A histidine, set in a helix between a phenylalanine and an alanine, is the most distinctive residue of the site considered here. Its ring can both form hydrogen bonds and lie against nonpolar groups. It belongs to the target, a DUF222 domain-containing protein from Pseudonocardia, and the binder is a nanobody. All structures and outcomes below are computed, and none comes from experiment.

Target sequence: MSPSTNQPLLTPRHLAMLRAVAAGRGEALCGCEPDLLIDGRFCDHLATHELFHAGLIITAEPGPIGRRVAADITDIGRQALTVA

Starting nanobody: EVQLQASGGGLVQAGGSLRLSCAASGRTLSTYLIAWFRQAPGKEREFVTAIHVFVNYTSYTDSVKGRFTISRDNAKNTVYLEMNSLKPEDTAVYYCATIDTVNTSGIPRASGYDYWGQGTQVTVSS

Co-folded model of the target and the binder:
């Protein structure tokens, strides 16, 4: 039984991460599954995975594994903030 | 892998209604956008509608606006297409599809989808 497979709703955590990325405070650590840092601190891995794969955030440029690059909010991500 | 199963098709009179279902199984953690396409005999597959699971984002092709409604039941991992005021020109095989990572703006094209379900036949008689 895996309840996480059935409930990808935007949580206060997701919205806080999106707002921080929109404010220019987000960096991505490049890799197969990028990590997100806000103000230099790592965010929850599951929430990060969900934001990247749902297309709400993106890396500003490609980079090799381990490089930090800016994280940007997408148009879909901005829509998520206006609905919230 | 993601497996999709479209169902609910059938024969209906013009003006009637049908509800299609697209059930996803397998690795469903990456199914953030589900789309419906349809293909009439001798024609290219065309976009009908899509829904995003996180945001209130739905998109419809012009010919179905006001008649078709897409929705999602996250508890059942199922997307529904409610079709009302059906017309003979809605006759087609309907397919659902999803994409591994939602990427880009704009209207999705069939070539951009990674996983496709088997189709379900909808036939609307006059």
């Amino acid at each position: 039984m895996s309840p996480s497979t059935n409930q990808p709703l935007l949580t206060p955590r997701h919205l806080a991460m999106l707002r921080a990325v929109a404010a220019g405070r987000g960096e991505a650590l490049c890799g197969c599954e990028p990590d997100l840092l806000i103000d230099g601190r790592f965010c929850d891995h599951l929430a990060t995975h969900e934001l990247f794969h749902a297309g709400l955030i993106i890396t500003a440029e490609p980079g090799p594994i381990g490089r930090r690059v800016a994280a940007d909010i997408t148009d879909i991500g901005r829509q998520a903030l206006t609905v919230a | 892998e993601v497996q999709l199963q479209a169902s609910g098709g059938g024969l209906v009179q013009a003006g009637g209604s049908l509800r299609l279902s697209c059930a996803a199984s397998g690795r469903t953690l990456s199914t953030y956008l589900i789309a419906w396409f349809r293909q009439a005999p001798g024609k290219e597959r065309e976009f009908v509608t899509a829904i995003h699971v996180f945001v209130n984002y739905t998109s419809y092709t012009d010919s179905v606006k006001g008649r078709f409604t897409i929705s999602r039941d996250n508890a059942k991992n199922t997307v529904y297409l409610e079709m009302n005021s059906l017309k003979p020109e809605d006759t087609a095989v309907y397919y659902c599809a999803t994409i591994d990572t939602v990427n880009t703006s704009g209207i999705p094209r069939a070539s951009g989808y990674d996983y496709w379900g088997q189709g379900t036949q909808v036939t609307v008689s006059s």

Numbering runs sequentially along each chain and follows no antibody scheme. Mutations are always in the binder, whose binding loops are CDR1, CDR2 and CDR3. Each design is built from, and compared with, the best so far, called the reference.

## Design 1

Q: Is predicted binding impaired by Y57F in CDR2 and T101R in CDR3?

A: No, it is roughly preserved. One mutation removes a hydroxyl and the other adds a positive charge, but neither this design nor the start can be placed reliably on the target, so contacts explain nothing. The start remains the reference.

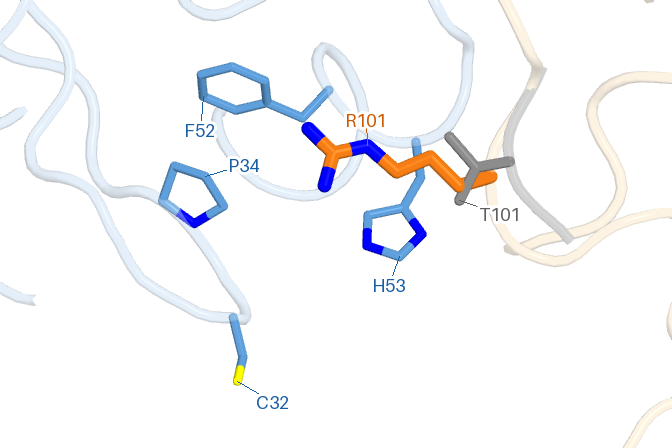
T101R is shown with target Cys32, Pro34, Phe52 and His53, with the old side chain gray, the new one orange and the target residues blue. Each close-up shows one of several predicted models, with close polar atoms joined by dashes; some don't hold up in repeat predictions, and the text doesn't count them.

## Design 2

Q: Are Y32K in CDR1 and D100H in CDR3 favourable for modelled binding?

A: No, unfavourable. Replacing a ring with lysine and removing an acid makes the loops more positive. The binding position is still uncertain, leaving the cause open.

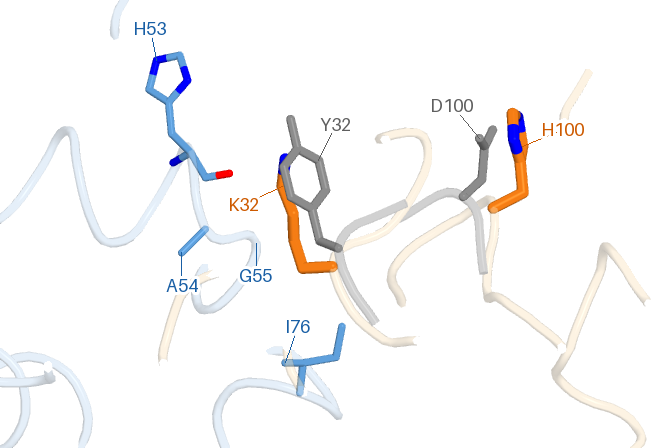
Y32K and D100H appear with target His53, Ala54, Gly55 and Ile76, the old binder overlaid on the new pose.

## Design 3

Q: Is the interaction likely to be reinforced by F54L and Y57I in CDR2?

A: Yes, it is predicted to be reinforced. A credible pose emerges, with binder Leu54 against target Leu10 in a loop and binder Ile57 against target Gln79 in a helix. Smaller aliphatic side chains may fit here more easily than rings, though neither mutation is tested alone. Both enter the reference.

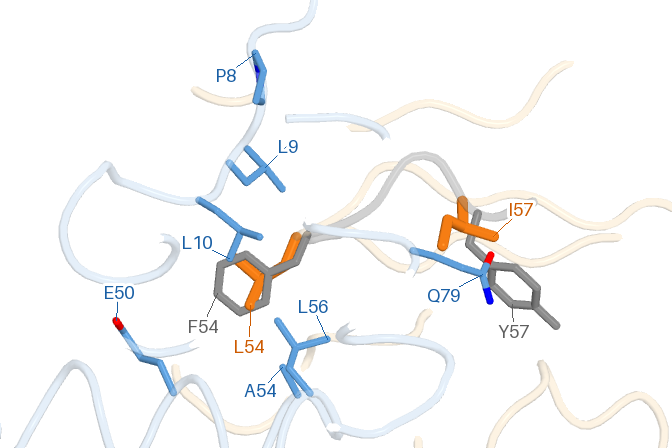
F54L and Y57I are shown with target Pro8, Leu9, Leu10, Glu50, Ala54, Leu56 and Gln79.

## Design 4

Q: Is computed binding impaired by L29P and Y32L in CDR1, with T104D in CDR3?

A: Yes, impaired. In the reference, binder Leu29 rests on target Leu46 and Glu50, binder Tyr32 covers target His53 and Ala54, and binder Thr104 has no lasting contact. The pose now becomes uncertain, perhaps because both CDR1 contacts are disturbed together.

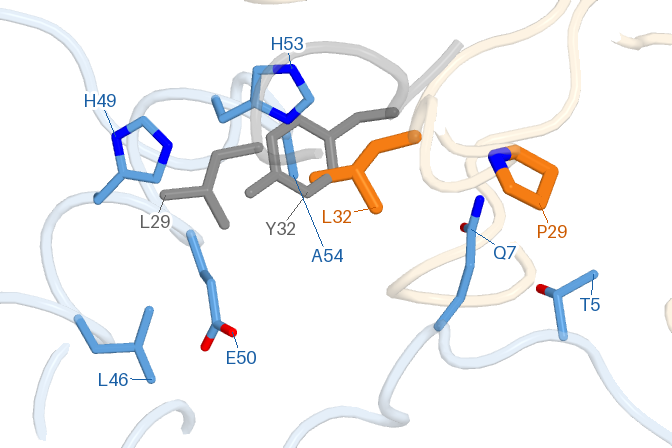
Y32L and L29P appear with target Thr5, Gln7, Leu46, His49, Glu50, His53 and Ala54.

## Design 5

Q: Could you say whether L54P and I57F favour predicted binding?

A: No, they are strongly unfavourable. The replaced side chains meet target Leu10 and Gln79, and without them no dependable pose remains. Proline restricts the backbone and phenylalanine brings back a bulky ring, so either could unsettle CDR2.

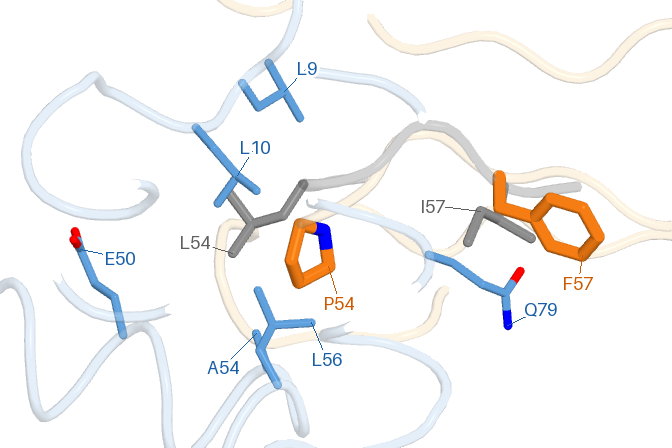
I57F and L54P are overlaid on the earlier pose, with target Leu9, Leu10, Glu50, Ala54, Leu56 and Gln79.

## Design 6

Q: Are N56G in CDR2 and D100R in CDR3 expected to reinforce the interaction?

A: Yes, they are. Binder Gly56 grazes target Asn6, where the asparagine has no stable partner. Binder Arg100 only brushes target His53, giving up the aspartate's backbone hydrogen bond to it. The pose shifts, and target Asn6 gains packing from binder Ile51 and a hydrogen bond from the backbone of binder Ile70. The benefit may lie in this repositioning. Both mutations are kept.

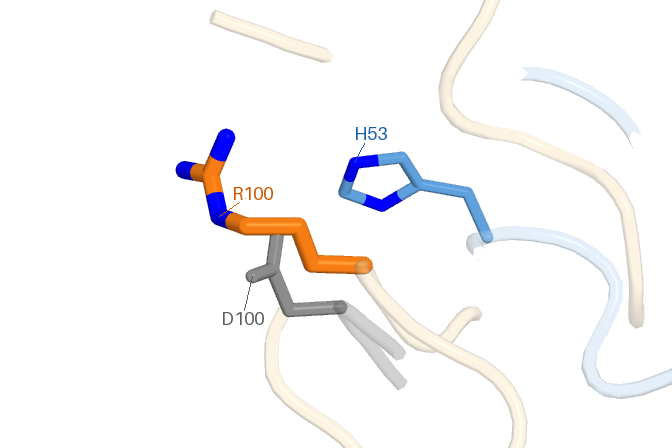
D100R is shown with target His53.

## Design 7

Q: Is modelled binding impaired by V53L in CDR2, with T101V and T104E in CDR3?

A: Not at all; it is enhanced. The local contacts hardly explain why. Binder residue 53 still just reaches target Leu9, and binder Val101 stays against target His53 but loses threonine's hydrogen bond. Binder Glu104 trades packing on target Ile58 and Thr74 for light contact with Gly55 and Ile76.

The gain may come from the binder's framework, where Arg72 now hydrogen-bonds to the backbone of target Thr5 and Gln7 and lies against Leu9. All three mutations join the reference.

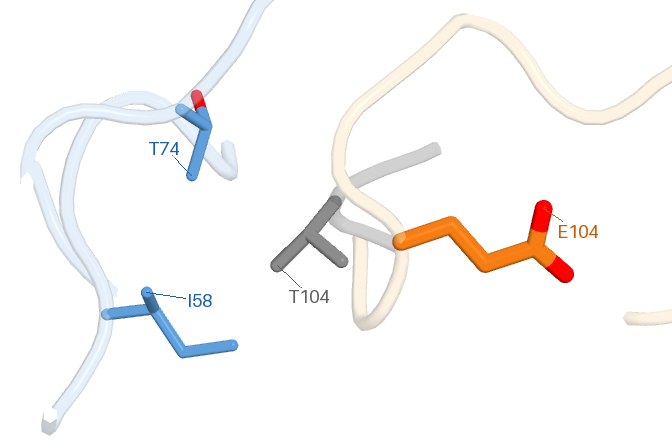
T104E is shown with target Ile58 and Thr74.

## Design 8

Q: Are Y32F, I57L and S105G favourable for computed binding?

A: No, unfavourable. Binder Phe32 adds target Pro8 and Glu50 to the ring's contacts, but binder Leu57 only skims target Ile76 and Gln79. Binder Gly105 loses serine's hydrogen bonds with target Asp75 and Ile76. As the pose moves, CDR1 gains contacts with target Asn6 and Gln7, while binder Leu54 loses its backbone bond to target Leu9. Even modest substitutions can together rearrange an interface.

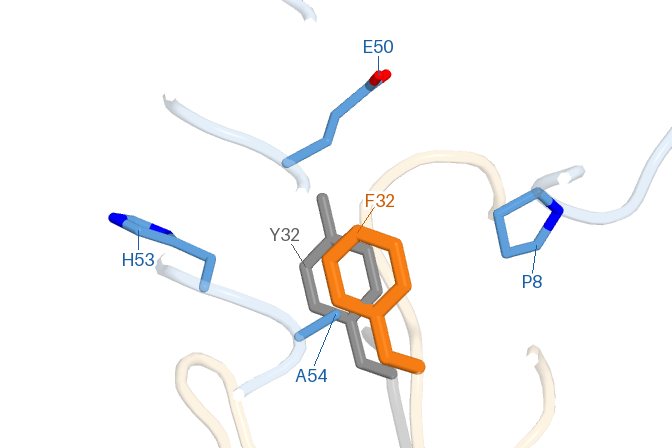
Y32F appears with target Pro8, Glu50, His53 and Ala54.

## Design 9

Q: Is the interaction likely to be reinforced by Y32H, I51F and L54V?

A: No, it is predicted to be badly undermined. Each replaced residue has a role: binder Tyr32 on target His53 and Ala54, binder Ile51 on target Asn6, and binder Leu54 on target Leu9 and Leu10. Reshaping all three leaves no reliable pose, and their effects cannot be separated.

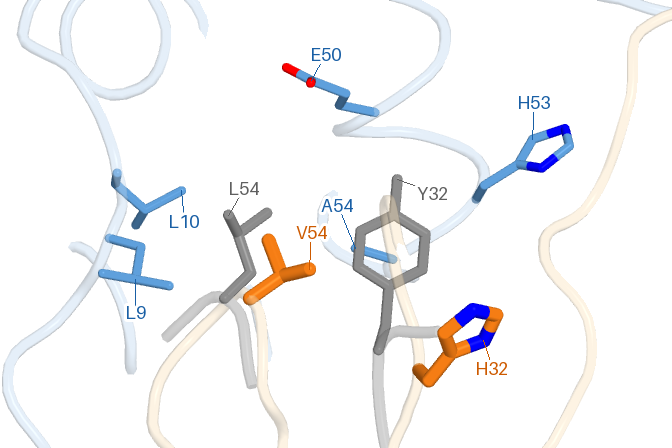
L54V and Y32H are overlaid on the earlier pose, with target Leu9, Leu10, Glu50, His53 and Ala54.

## Design 10

Q: Is predicted binding impaired by H52N in CDR2 and N103D in CDR3?

A: Yes, severely. Binder His52 hydrogen-bonds to the backbone of target Ala54 and leans on target Ile76, whereas binder Asn103 has no regular partner. The new design cannot be placed with confidence. Asparagine may be too short to do both of histidine's jobs, although the added charge could also matter.

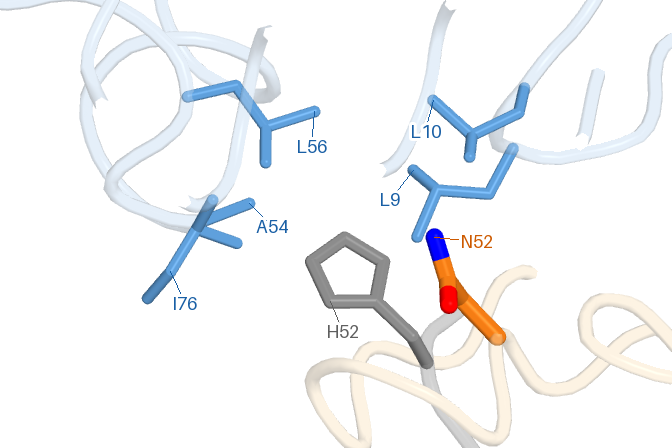
H52N is shown with target Leu9, Leu10, Ala54, Leu56 and Ile76.

## Design 11

Q: Could you say whether L54F and V55T favour modelled binding?

A: No, they are unfavourable. Binder Phe54 reaches beyond target Leu9 and Leu10 to His14, Glu50, Ala54 and Leu56, but loses the backbone bond to Leu9. Binder Thr55 keeps valine's contacts with target Leu56 and Ala80, bringing a hydroxyl to a nonpolar patch. Binder Ile70 and Arg72 also lose contacts. The ring's wider reach apparently fails to offset these costs.

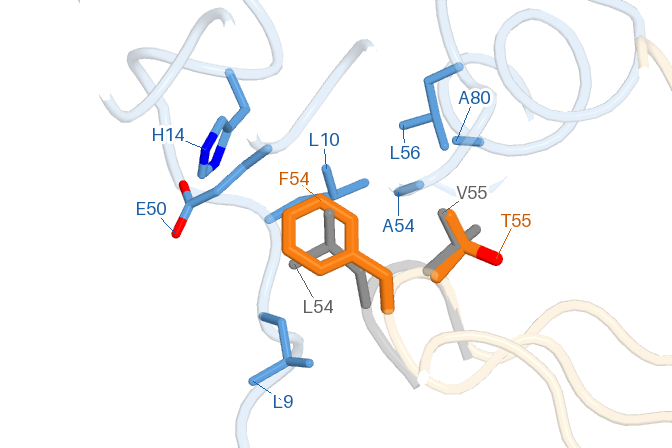
L54F and V55T appear with target Leu9, Leu10, His14, Glu50, Ala54, Leu56 and Ala80.

## Design 12

Q: Are I99P, G106R and A110P in CDR3 expected to reinforce the interaction?

A: Yes, greatly. None of the new residues holds a contact with the target, and of the old ones only binder Gly106 grazes target Ile76. Elsewhere, binder Tyr32 gains target Glu50, and binder Glu104 gains packing on target Thr74 and a hydrogen bond to the backbone of Asp75. Binder Ile70 and Ser105 lose hydrogen bonds.

Prolines limit backbone motion and may hold CDR3 in a useful shape, but the arginine could contribute too. All three pass into the reference.

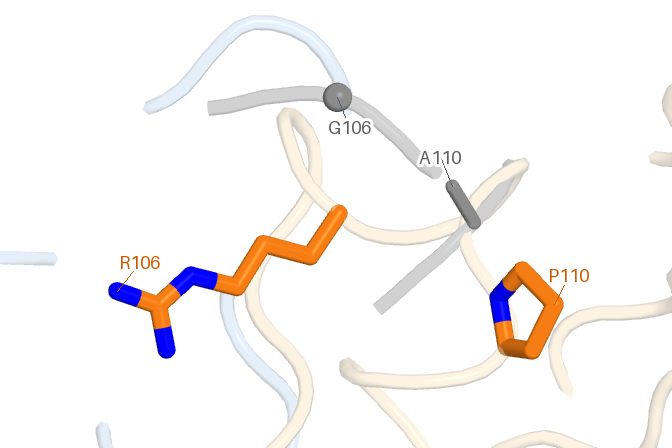
G106R and A110P are shown with the old binder overlaid on the new pose and no target residue near enough to draw.

## Design 13

Q: Is computed binding impaired by R100N and E104P?

A: Yes, impaired. Binder residue 100 brushes target His53 either way. Binder Pro104 still meets target Thr74 and Ile76, but lacks glutamate's hydrogen bonds to the backbone of Asp75 and Ile76. Those bonds may be worth more than relief from the like charge of target Asp75.

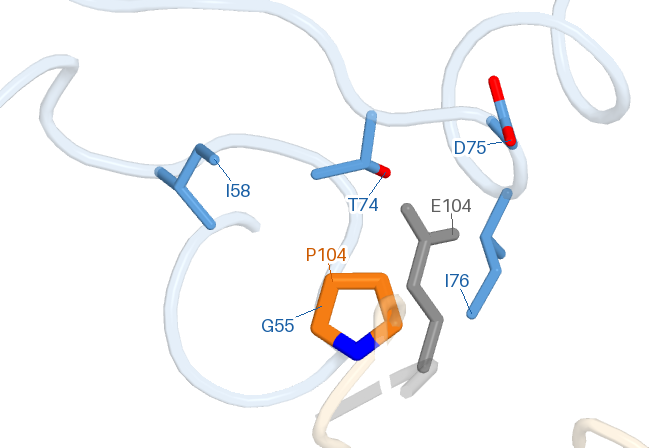
E104P appears with target Gly55, Ile58, Thr74, Asp75 and Ile76.

## Design 14

Q: Are H52Q, L54F and E104S favourable for predicted binding?

A: No, highly unfavourable. In a shifted pose, binder Gln52 retains target Ile76 but loses the hydrogen bond to target Ala54, and binder Ser104 keeps none of glutamate's contacts. Binder Phe54 spreads widely and this time preserves the backbone bond to target Leu9, suggesting that extra packing cannot replace the lost polar anchors.

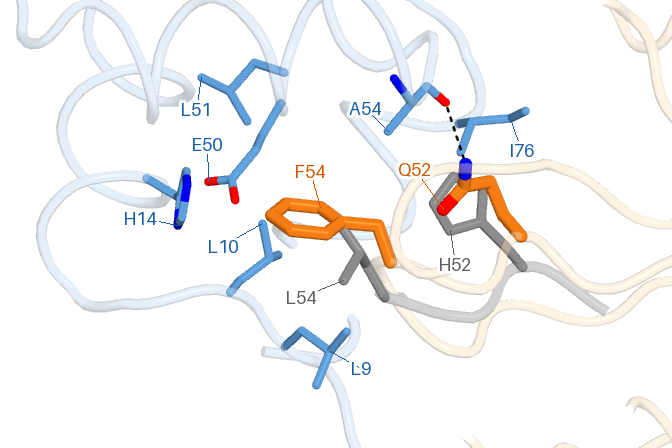
L54F and H52Q are shown with target Leu9, Leu10, His14, Glu50, Leu51, Ala54 and Ile76.

## Design 15

Q: Is the interaction likely to be reinforced by L33I, L53T and E104G?

A: No, it is predicted to be sharply undermined. Binder residue 33 still lacks a lasting contact, and binder residue 53 still skims target Leu9. Binder Gly104, however, keeps only a faint touch on target Ile76, and binder Tyr32 loses target Glu50. Removing glutamate is a plausible cause, though it is not isolated.

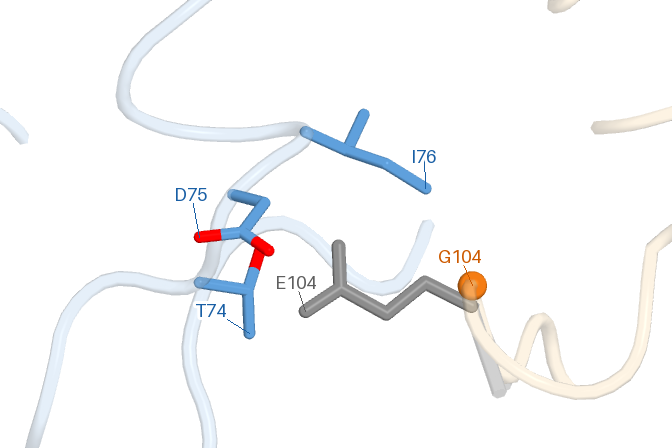
E104G is shown with target Thr74, Asp75 and Ile76.

## Design 16

Q: Is modelled binding impaired by Y32E, H52V and V102E?

A: Yes, heavily. In the reference, binder Val102 pairs its backbone with that of target His53 and rests on target Ala54 and Gly55. Binder Tyr32 and His52 hold the same helix end. No trustworthy pose survives, possibly because valine cannot make histidine's hydrogen bond and the new acids suit a surface near target Glu50 poorly.

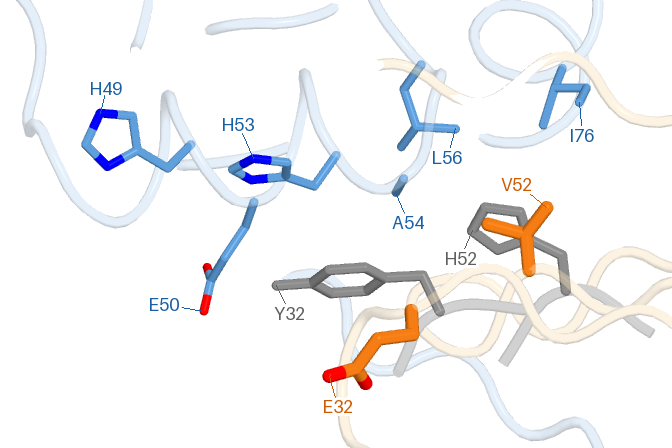
H52V and Y32E appear with target His49, Glu50, His53, Ala54, Leu56 and Ile76.

## Design 17

Q: Could you say whether Y32H, I57Y and E104L favour computed binding?

A: No, they are very unfavourable. The pose shifts, and binder His32 leaves target Glu50 and His53 to sit on Leu9 and Ala54. Binder Tyr57 scarcely reaches target Gln79, while binder Leu104 meets target Ile76 without hydrogen bonds. Binder Leu54, Val55 and Arg72 lose contacts too, so the damage appears widespread.

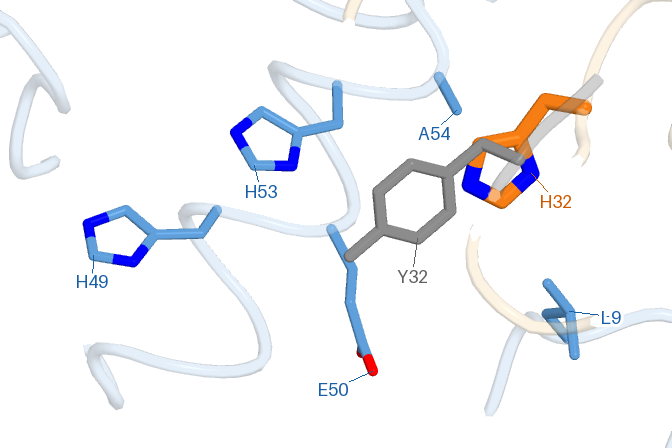
Y32H is shown with target Leu9, His49, Glu50, His53 and Ala54.

## What the target wants

Design 12 is the best overall, with far better predicted binding than the start. It carries V53L, F54L, N56G, Y57I, I99P, D100R, T101V, T104E, G106R and A110P.

Final sequence: EVQLQASGGGLVQAGGSLRLSCAASGRTLSTYLIAWFRQAPGKEREFVTAIHLLVGITSYTDSVKGRFTISRDNAKNTVYLEMNSLKPEDTAVYYCATPRVVNESRIPRPSGYDYWGQGTQVTVSS

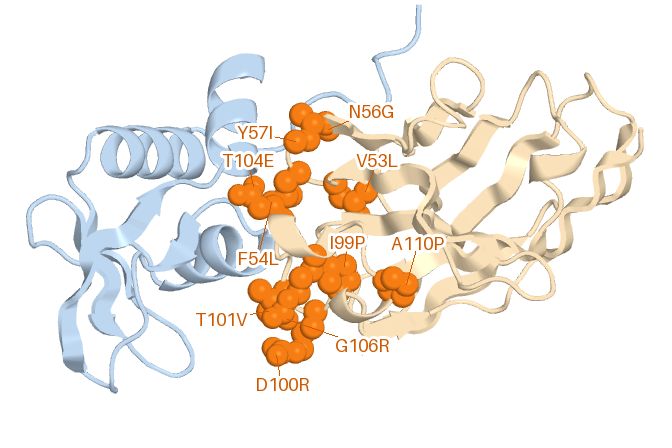
The whole final complex shows the target in pale blue and the binder in pale orange, with side chains that differ from the start as orange spheres.

The predictions favour a binder that combines compact nonpolar packing with hydrogen bonds to the target's backbone. Around target His53 and Ala54, this means the binder's aromatic Tyr32, hydrogen-bonding His52, and small hydrophobic Val101 and Val102. In CDR2 they favour aliphatic side chains: Leu54 for target Leu9 and Leu10, Val55 for target Leu56 and Ala80, and Ile57 for target Ile76 and Gln79.

Long polar side chains complete the modelled interface, with binder Arg72 reaching the backbone of target Thr5 and Gln7, and binder Glu104 that of target Asp75 and Ile76. Binder Pro99, Arg106 and Pro110 are favoured as a set, probably for their effect on loop shape.

Because the mutations come in groups, warnings about single positions are inferences. With that limit, the predictions argue against rings at binder positions 54 and 57, proline at 54, acids facing the helix around target His53, and replacing binder Tyr32, His52 or Glu104.